The binder covers a patch of strands and loops on a PH domain-containing protein from Intramacronucleata. One loop of this target presents a tyrosine and a leucine, with several basic side chains, a threonine and a glutamate nearby.

Target sequence: MIMKEGWIFKRSRYLQQWKKRYAVLTKDHLLTFREKGTYINPTEAIKMDVCSTVKSSDDEINKEFSFKLDIAGTTFFFYAESYEEKEGWIGALGRSMIKPSIMIDEAFDNEYM

Starting minibinder, 65 residues: GREGNRLYFEVYGVRIEFDDERLFRRFLRFADRADDEFGRGGVPPEVFLEAVLKFAEELKEESAQ

Here is the predicted structure of the unmutated complex.
């Protein structure tokens, strides 16, 4: 089941270039693709059960409408086309990270003010 | 990137120059794909750098024959 999908910009790991990606969030994964509608050969397949935080990164990386997703040993950066889309993604990602047996860290209390 | 008539690619302080736009575009497609594929594996930056340097070398040898 798809919780949220749409175009987003993702910063690449080595070249640190902003690449336009079609993002698809399920309850288990955040998938990114080069094209809409194919759902094959994702550029990223991020398991939500190993993610620790999601929050704004505008000031951290000086990029408007940006947010980050922390995973053990790795941080992914994204930006959306608007503040509303950014907040929608942060909210959806946060909800997918909530598990009955997993403690939710404090990542959300500062992002919803 | 482009600087006057020079085509170049730069990453981690290493610069690779090209004098053929077709080779440069082919190299860029490889580098872009490798960025994604190596990134999924969490490969150290040195391994990524070595791979793109090797591919650039192979392209230039291919065109020089």

Every structure and binding outcome here comes from computation, and none from measurement. Each mutant is made from the current lead, the best binder so far, and compared with it.

Problem: Would Phe48Tyr be considered an affinity-maturing change?

Solution: No, predicted affinity stays about flat, and the starting design remains the lead. Either ring, on the binder's second helix, rests against target Tyr14 and Leu15, and the added hydroxyl finds no hydrogen-bond partner on the target.

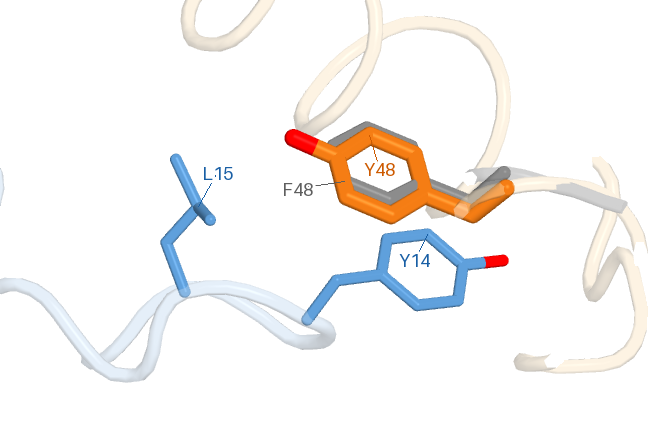
Phe48Tyr, with the old side chain in gray, the new one in orange, and target Tyr14 and Leu15 in blue. These views use one predicted model apiece and draw its polar contacts as dashes; some don't hold up in repeat predictions, and the text doesn't count them.

Problem: Does the Gly39Phe/Val43Phe mutant gain or lose affinity compared with the current lead?

Solution: Neither; modelled affinity is roughly conserved, so the lead stands. In the binder's first helix, position 39 trades a backbone hydrogen bond to target Arg13 for packing against target Tyr14, while loop position 43 keeps its backbone bond. Binder Phe38 loses its hold on that tyrosine, perhaps cancelling any gain.

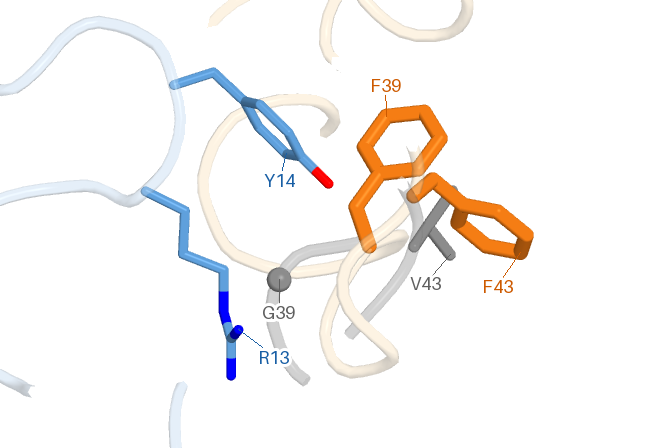
Gly39Phe/Val43Phe beside target Arg13 and Tyr14.

Problem: How does Tyr12Lys/Ala31Phe alter the interaction between binder and target?

Solution: The predicted interaction is diminished, and the pair is dropped. Binder Tyr12, in a loop, only grazes target Arg13 and Tyr14, as first-helix Ala31 does target Leu15. The mutant cannot be placed reliably, so its contacts cannot show which mutation is responsible.

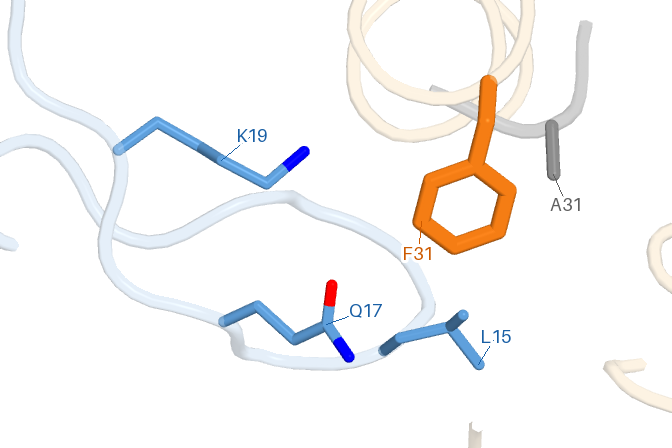
Ala31Phe near target Leu15, Gln17 and Lys19.

Problem: Tyr12Met/Gly39Ser: good idea or bad idea for binding?

Solution: Good idea; predicted affinity rises sharply, and this becomes the current lead. Binder Met12 settles against target Tyr14. Binder Ser39 keeps the backbone bond to target Arg13, packs against that residue and adds a hydrogen bond to target Glu44. A small hydroxyl seems suited to this polar spot, though this mutant alone cannot divide the credit.

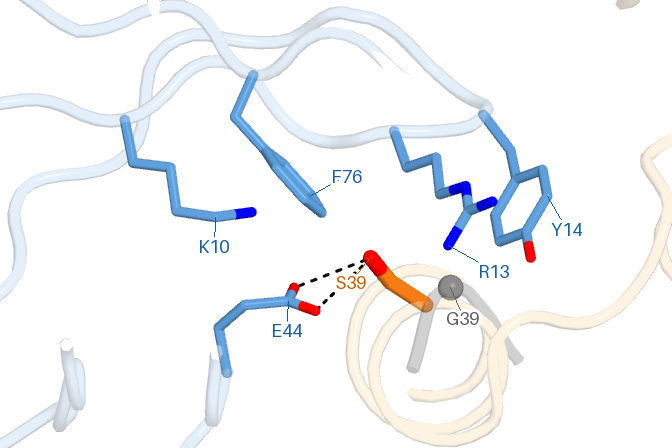
Gly39Ser among target Arg13, Tyr14 and Glu44.

Problem: Would Pro44Phe count as an affinity-maturing change?

Solution: No, it erodes computed affinity and is not kept. The binder's loop proline just brushes target Tyr14, and phenylalanine finds no lasting contact. Proline's rigidity may help shape the loop.

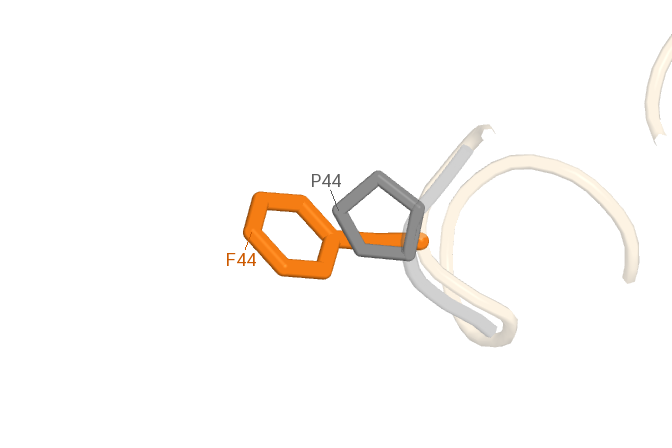
Pro44Phe, with no target residue close enough to be drawn.

Problem: Does the Met12Phe/Asp35Val mutant gain or lose affinity?

Solution: It loses a great deal of predicted affinity and is discarded, with no dependable bound position. Binder Asp35, in the first helix, hydrogen-bonds to target Ser12 and the backbone of target Tyr14 and Leu15. Valine's side chain cannot do this, a likely cause, although the binder's Met12 contact with that tyrosine is also at stake.

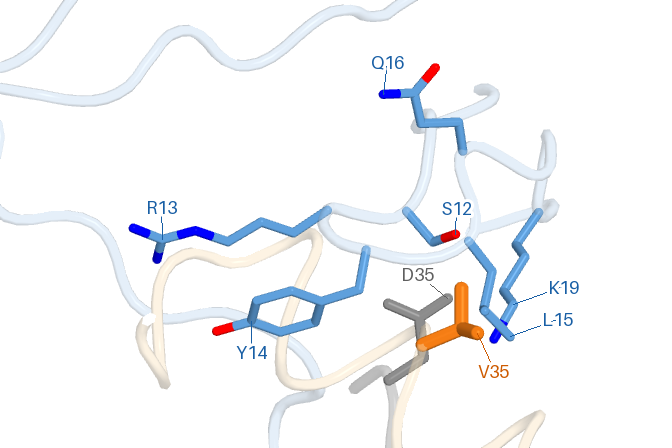
Asp35Val laid onto the earlier design's pose, near target Ser12, Tyr14 and Leu15.

Problem: How does Asp35Tyr/Arg40Met alter the interaction?

Solution: The modelled interaction is greatly diminished, and the lead is unchanged. No convincing complex emerges. Binder Arg40, in the first helix, bonds to the backbone of target Pro42 and touches target Glu44, so its loss could contribute. Still, a second large drop on replacing Asp35 suggests that its compact carboxylate matters.

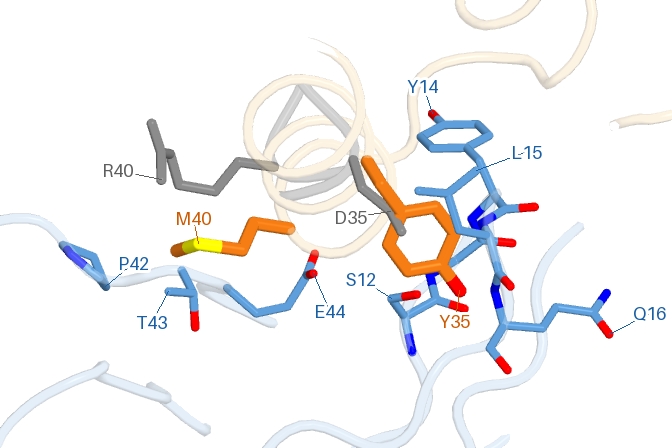
Asp35Tyr/Arg40Met laid onto the earlier design's pose, near target Ser12, Tyr14, Leu15, Pro42 and Glu44.

Problem: Ser39Val: good idea or bad idea for binding?

Solution: Bad idea; predicted binding drops steeply, and serine stays. Valine has no hydroxyl to offer target Glu44, and the mutant's placement is uncertain. Since designs with glycine or phenylalanine here still dock, valine's branching close to the helix backbone may be a further liability.

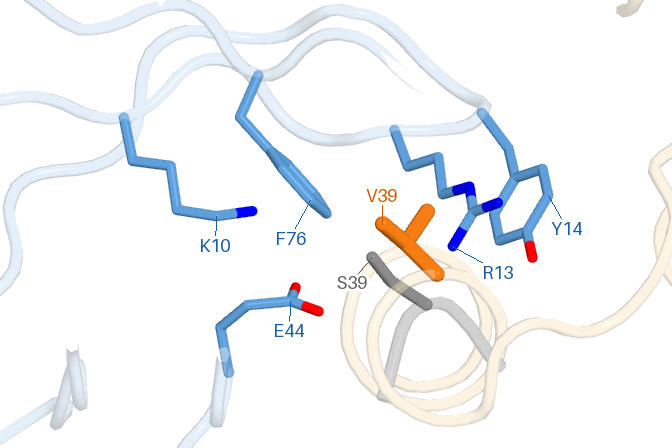
Ser39Val laid onto the earlier design's pose, near target Arg13, Tyr14 and Glu44.

Problem: Would Asp36Lys be considered an affinity-maturing change?

Solution: No, it severely erodes predicted affinity and is rejected. From the binder's first helix, Asp36 forms salt bridges with target Lys19, Arg21 and Arg34. Lysine brings a positive charge to this positive cluster, and repulsion probably explains why no reliable complex is found.

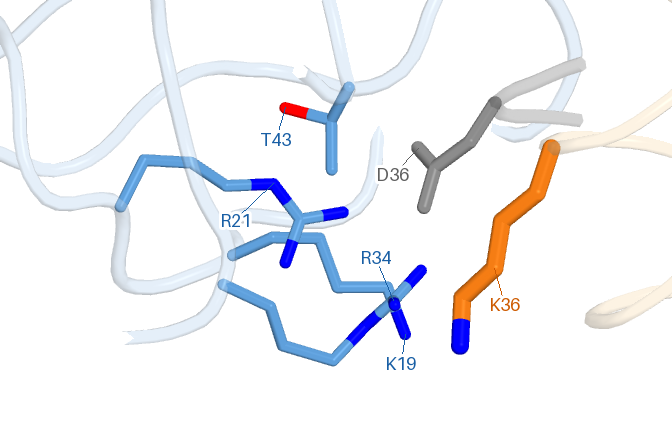
Asp36Lys with target Lys19, Arg21, Arg34 and Thr43.

Problem: Does the Asp32Glu mutant gain or lose affinity?

Solution: Neither; computed affinity is about conserved, and the lead keeps aspartate. The longer acid, also in the first helix, retains the salt bridge to target Lys19. A backbone hydrogen bond to that lysine disappears, as does its bridge with binder Asp36, at little apparent cost.

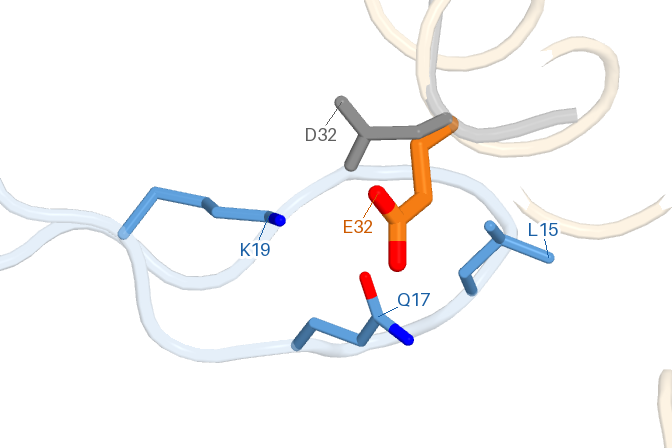
Asp32Glu beside target Leu15, Gln17 and Lys19.

Problem: How does Val43Ala alter the interaction?

Solution: The predicted interaction is enhanced, and the mutant becomes the current lead. Both residues bond to target Tyr14 through the backbone of the binder's loop, so the contacts do not explain the gain.

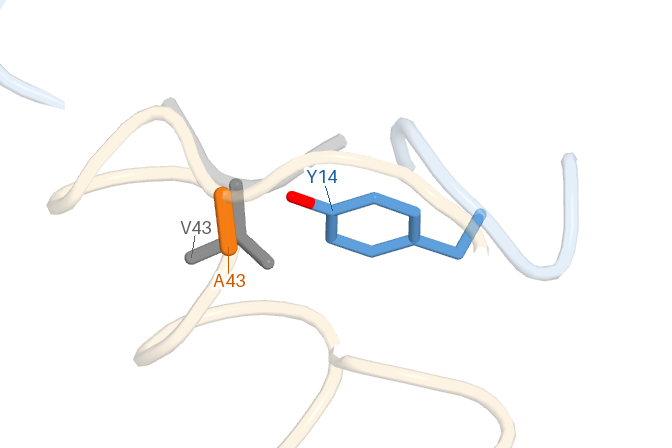
Val43Ala next to target Tyr14.

Problem: Arg40Val: good idea or bad idea for binding?

Solution: Good idea; modelled affinity rises, and the mutation is carried forward. Arginine's packing and hydrogen bond with target Pro42 give way to valine's packing against target Thr43 and Glu44. A short side chain may fit this strand while giving up less freedom of movement.

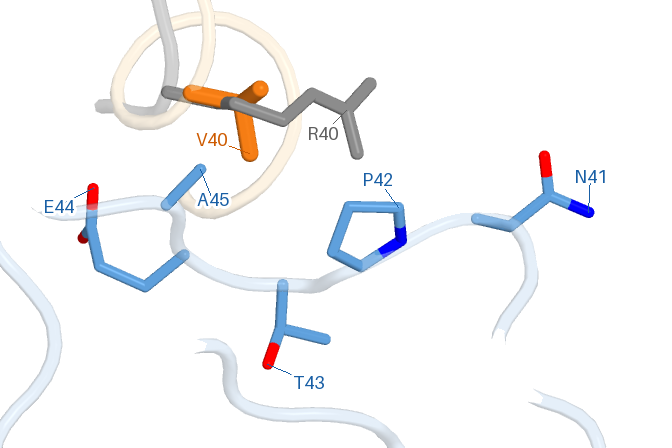
Arg40Val alongside target Pro42, Thr43 and Glu44.

Problem: Would Met12Tyr count as an affinity-maturing change?

Solution: No, predicted affinity stays essentially flat, and methionine remains. Both side chains lie against target Tyr14. Because restoring the original residue costs so little, the earlier Tyr12Met/Gly39Ser gain probably owes most to the serine.

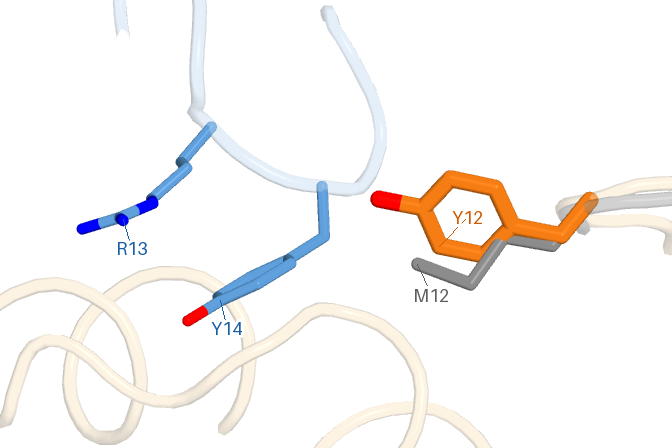
Met12Tyr near target Arg13 and Tyr14.

Problem: Does the Ser39Gly/Val40Arg mutant gain or lose affinity?

Solution: It loses predicted affinity by a wide margin and is set aside. Glycine makes a backbone bond to target Arg13 but gives up the hydrogen bond to target Glu44. Arginine touches target Thr43 but not that glutamate. Both reversions plausibly contribute, and renewed bonds from binder Asp32 and Asp36 to target Lys19 do not compensate.

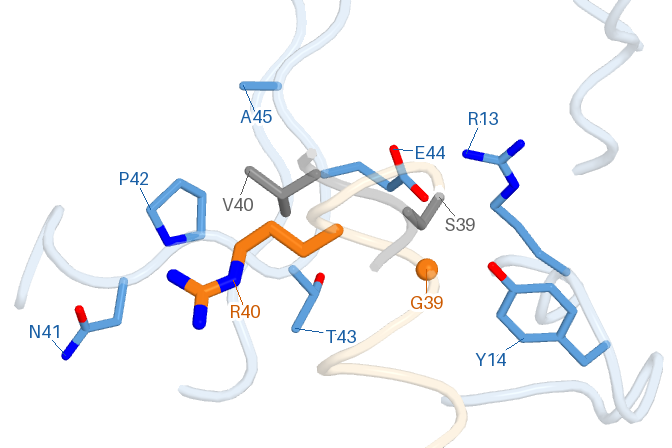
Ser39Gly/Val40Arg with target Arg13, Pro42, Thr43 and Glu44.

Problem: How does Asp32Ala alter the interaction?

Solution: The computed interaction is diminished, so aspartate stays. Alanine loses the salt bridge to target Lys19 and only skims that residue and target Leu15. Since glutamate is tolerated here, negative charge appears to be the useful feature.

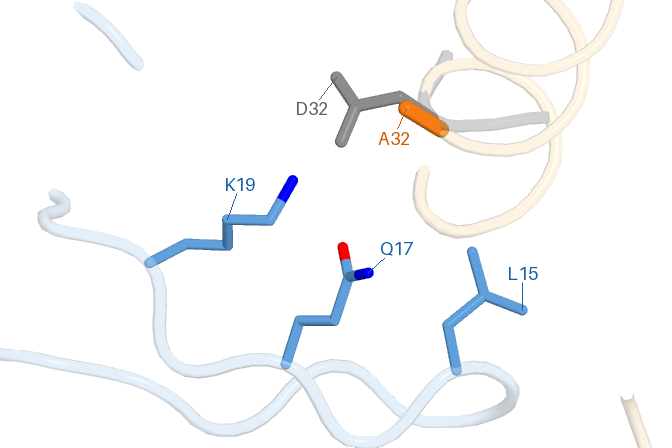
Asp32Ala beside target Leu15, Gln17 and Lys19.

Problem: Met12Phe: good idea or bad idea for binding?

Solution: Neither, really. Predicted binding holds about steady, and the lead stands. Phenylalanine leans on target Tyr14 as methionine does. This tolerance points to Asp35Val as the likely source of the loss in Met12Phe/Asp35Val.

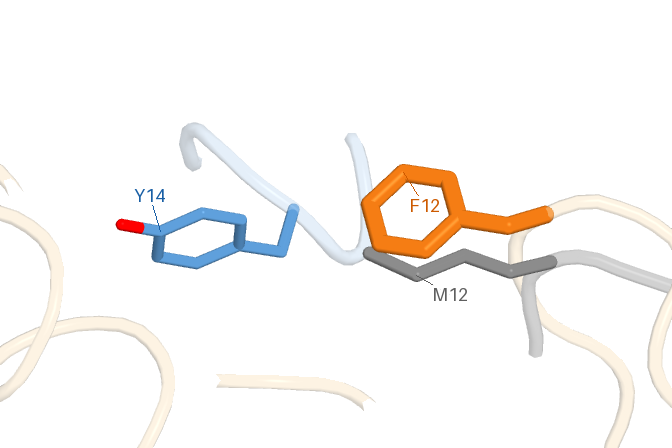
Met12Phe next to target Tyr14.

Problem: Would Phe9Leu/Phe38Leu be considered an affinity-maturing change?

Solution: No, expected affinity stays roughly flat, and neither mutation is adopted. Leu9, on the binder's second strand, still meets target Leu15, and first-helix Leu38 keeps the packing and backbone bond with target Tyr14. Binder Val11 loses touch with target Leu15, while binder Asp35 adds contacts with target Ser12 and Arg13. Neither aromatic ring seems essential.

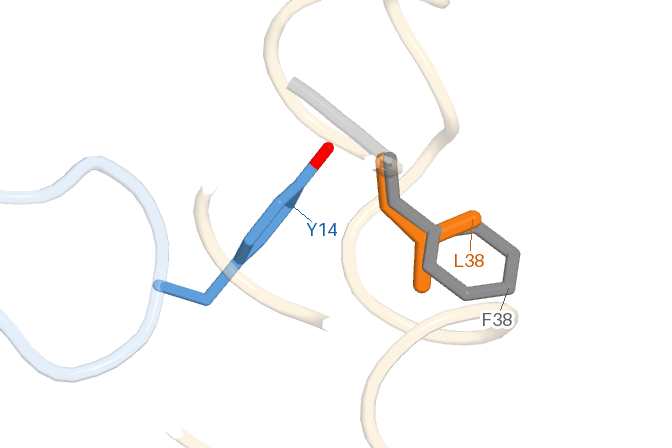
Phe38Leu beside target Tyr14.

The best design overall carries Tyr12Met/Gly39Ser/Arg40Val/Val43Ala and is predicted to bind far better than the start, with a confidently modelled interface.

Final sequence: GREGNRLYFEVMGVRIEFDDERLFRRFLRFADRADDEFSVGGAPPEVFLEAVLKFAEELKEESAQ

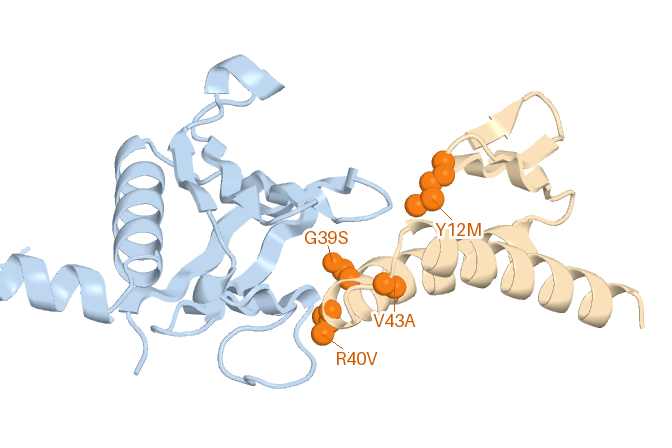
The whole final complex, with the target in pale blue, the binder in pale orange and side chains that differ from the start as orange spheres.

The predictions favor a binder whose first helix carries the polar contacts. That means aspartate at 35 for target Ser12 and the adjoining loop backbone, aspartate at 36 for target Arg21 and Arg34, either acid at 32 for target Lys19, and serine at 39 for target Glu44. They also prefer valine to arginine at binder position 40, with alanine at 43 and proline at 44 in the following loop.

Around target Tyr14 and Leu15, binder positions 9, 11, 12, 38 and 48 supply largely hydrophobic packing, where the similar side chains tried are about interchangeable. The changes to avoid, by these predictions, are a positive charge at binder position 36, loss of the acid at 32 or 35, valine in place of serine at 39, and phenylalanine in place of proline at 44.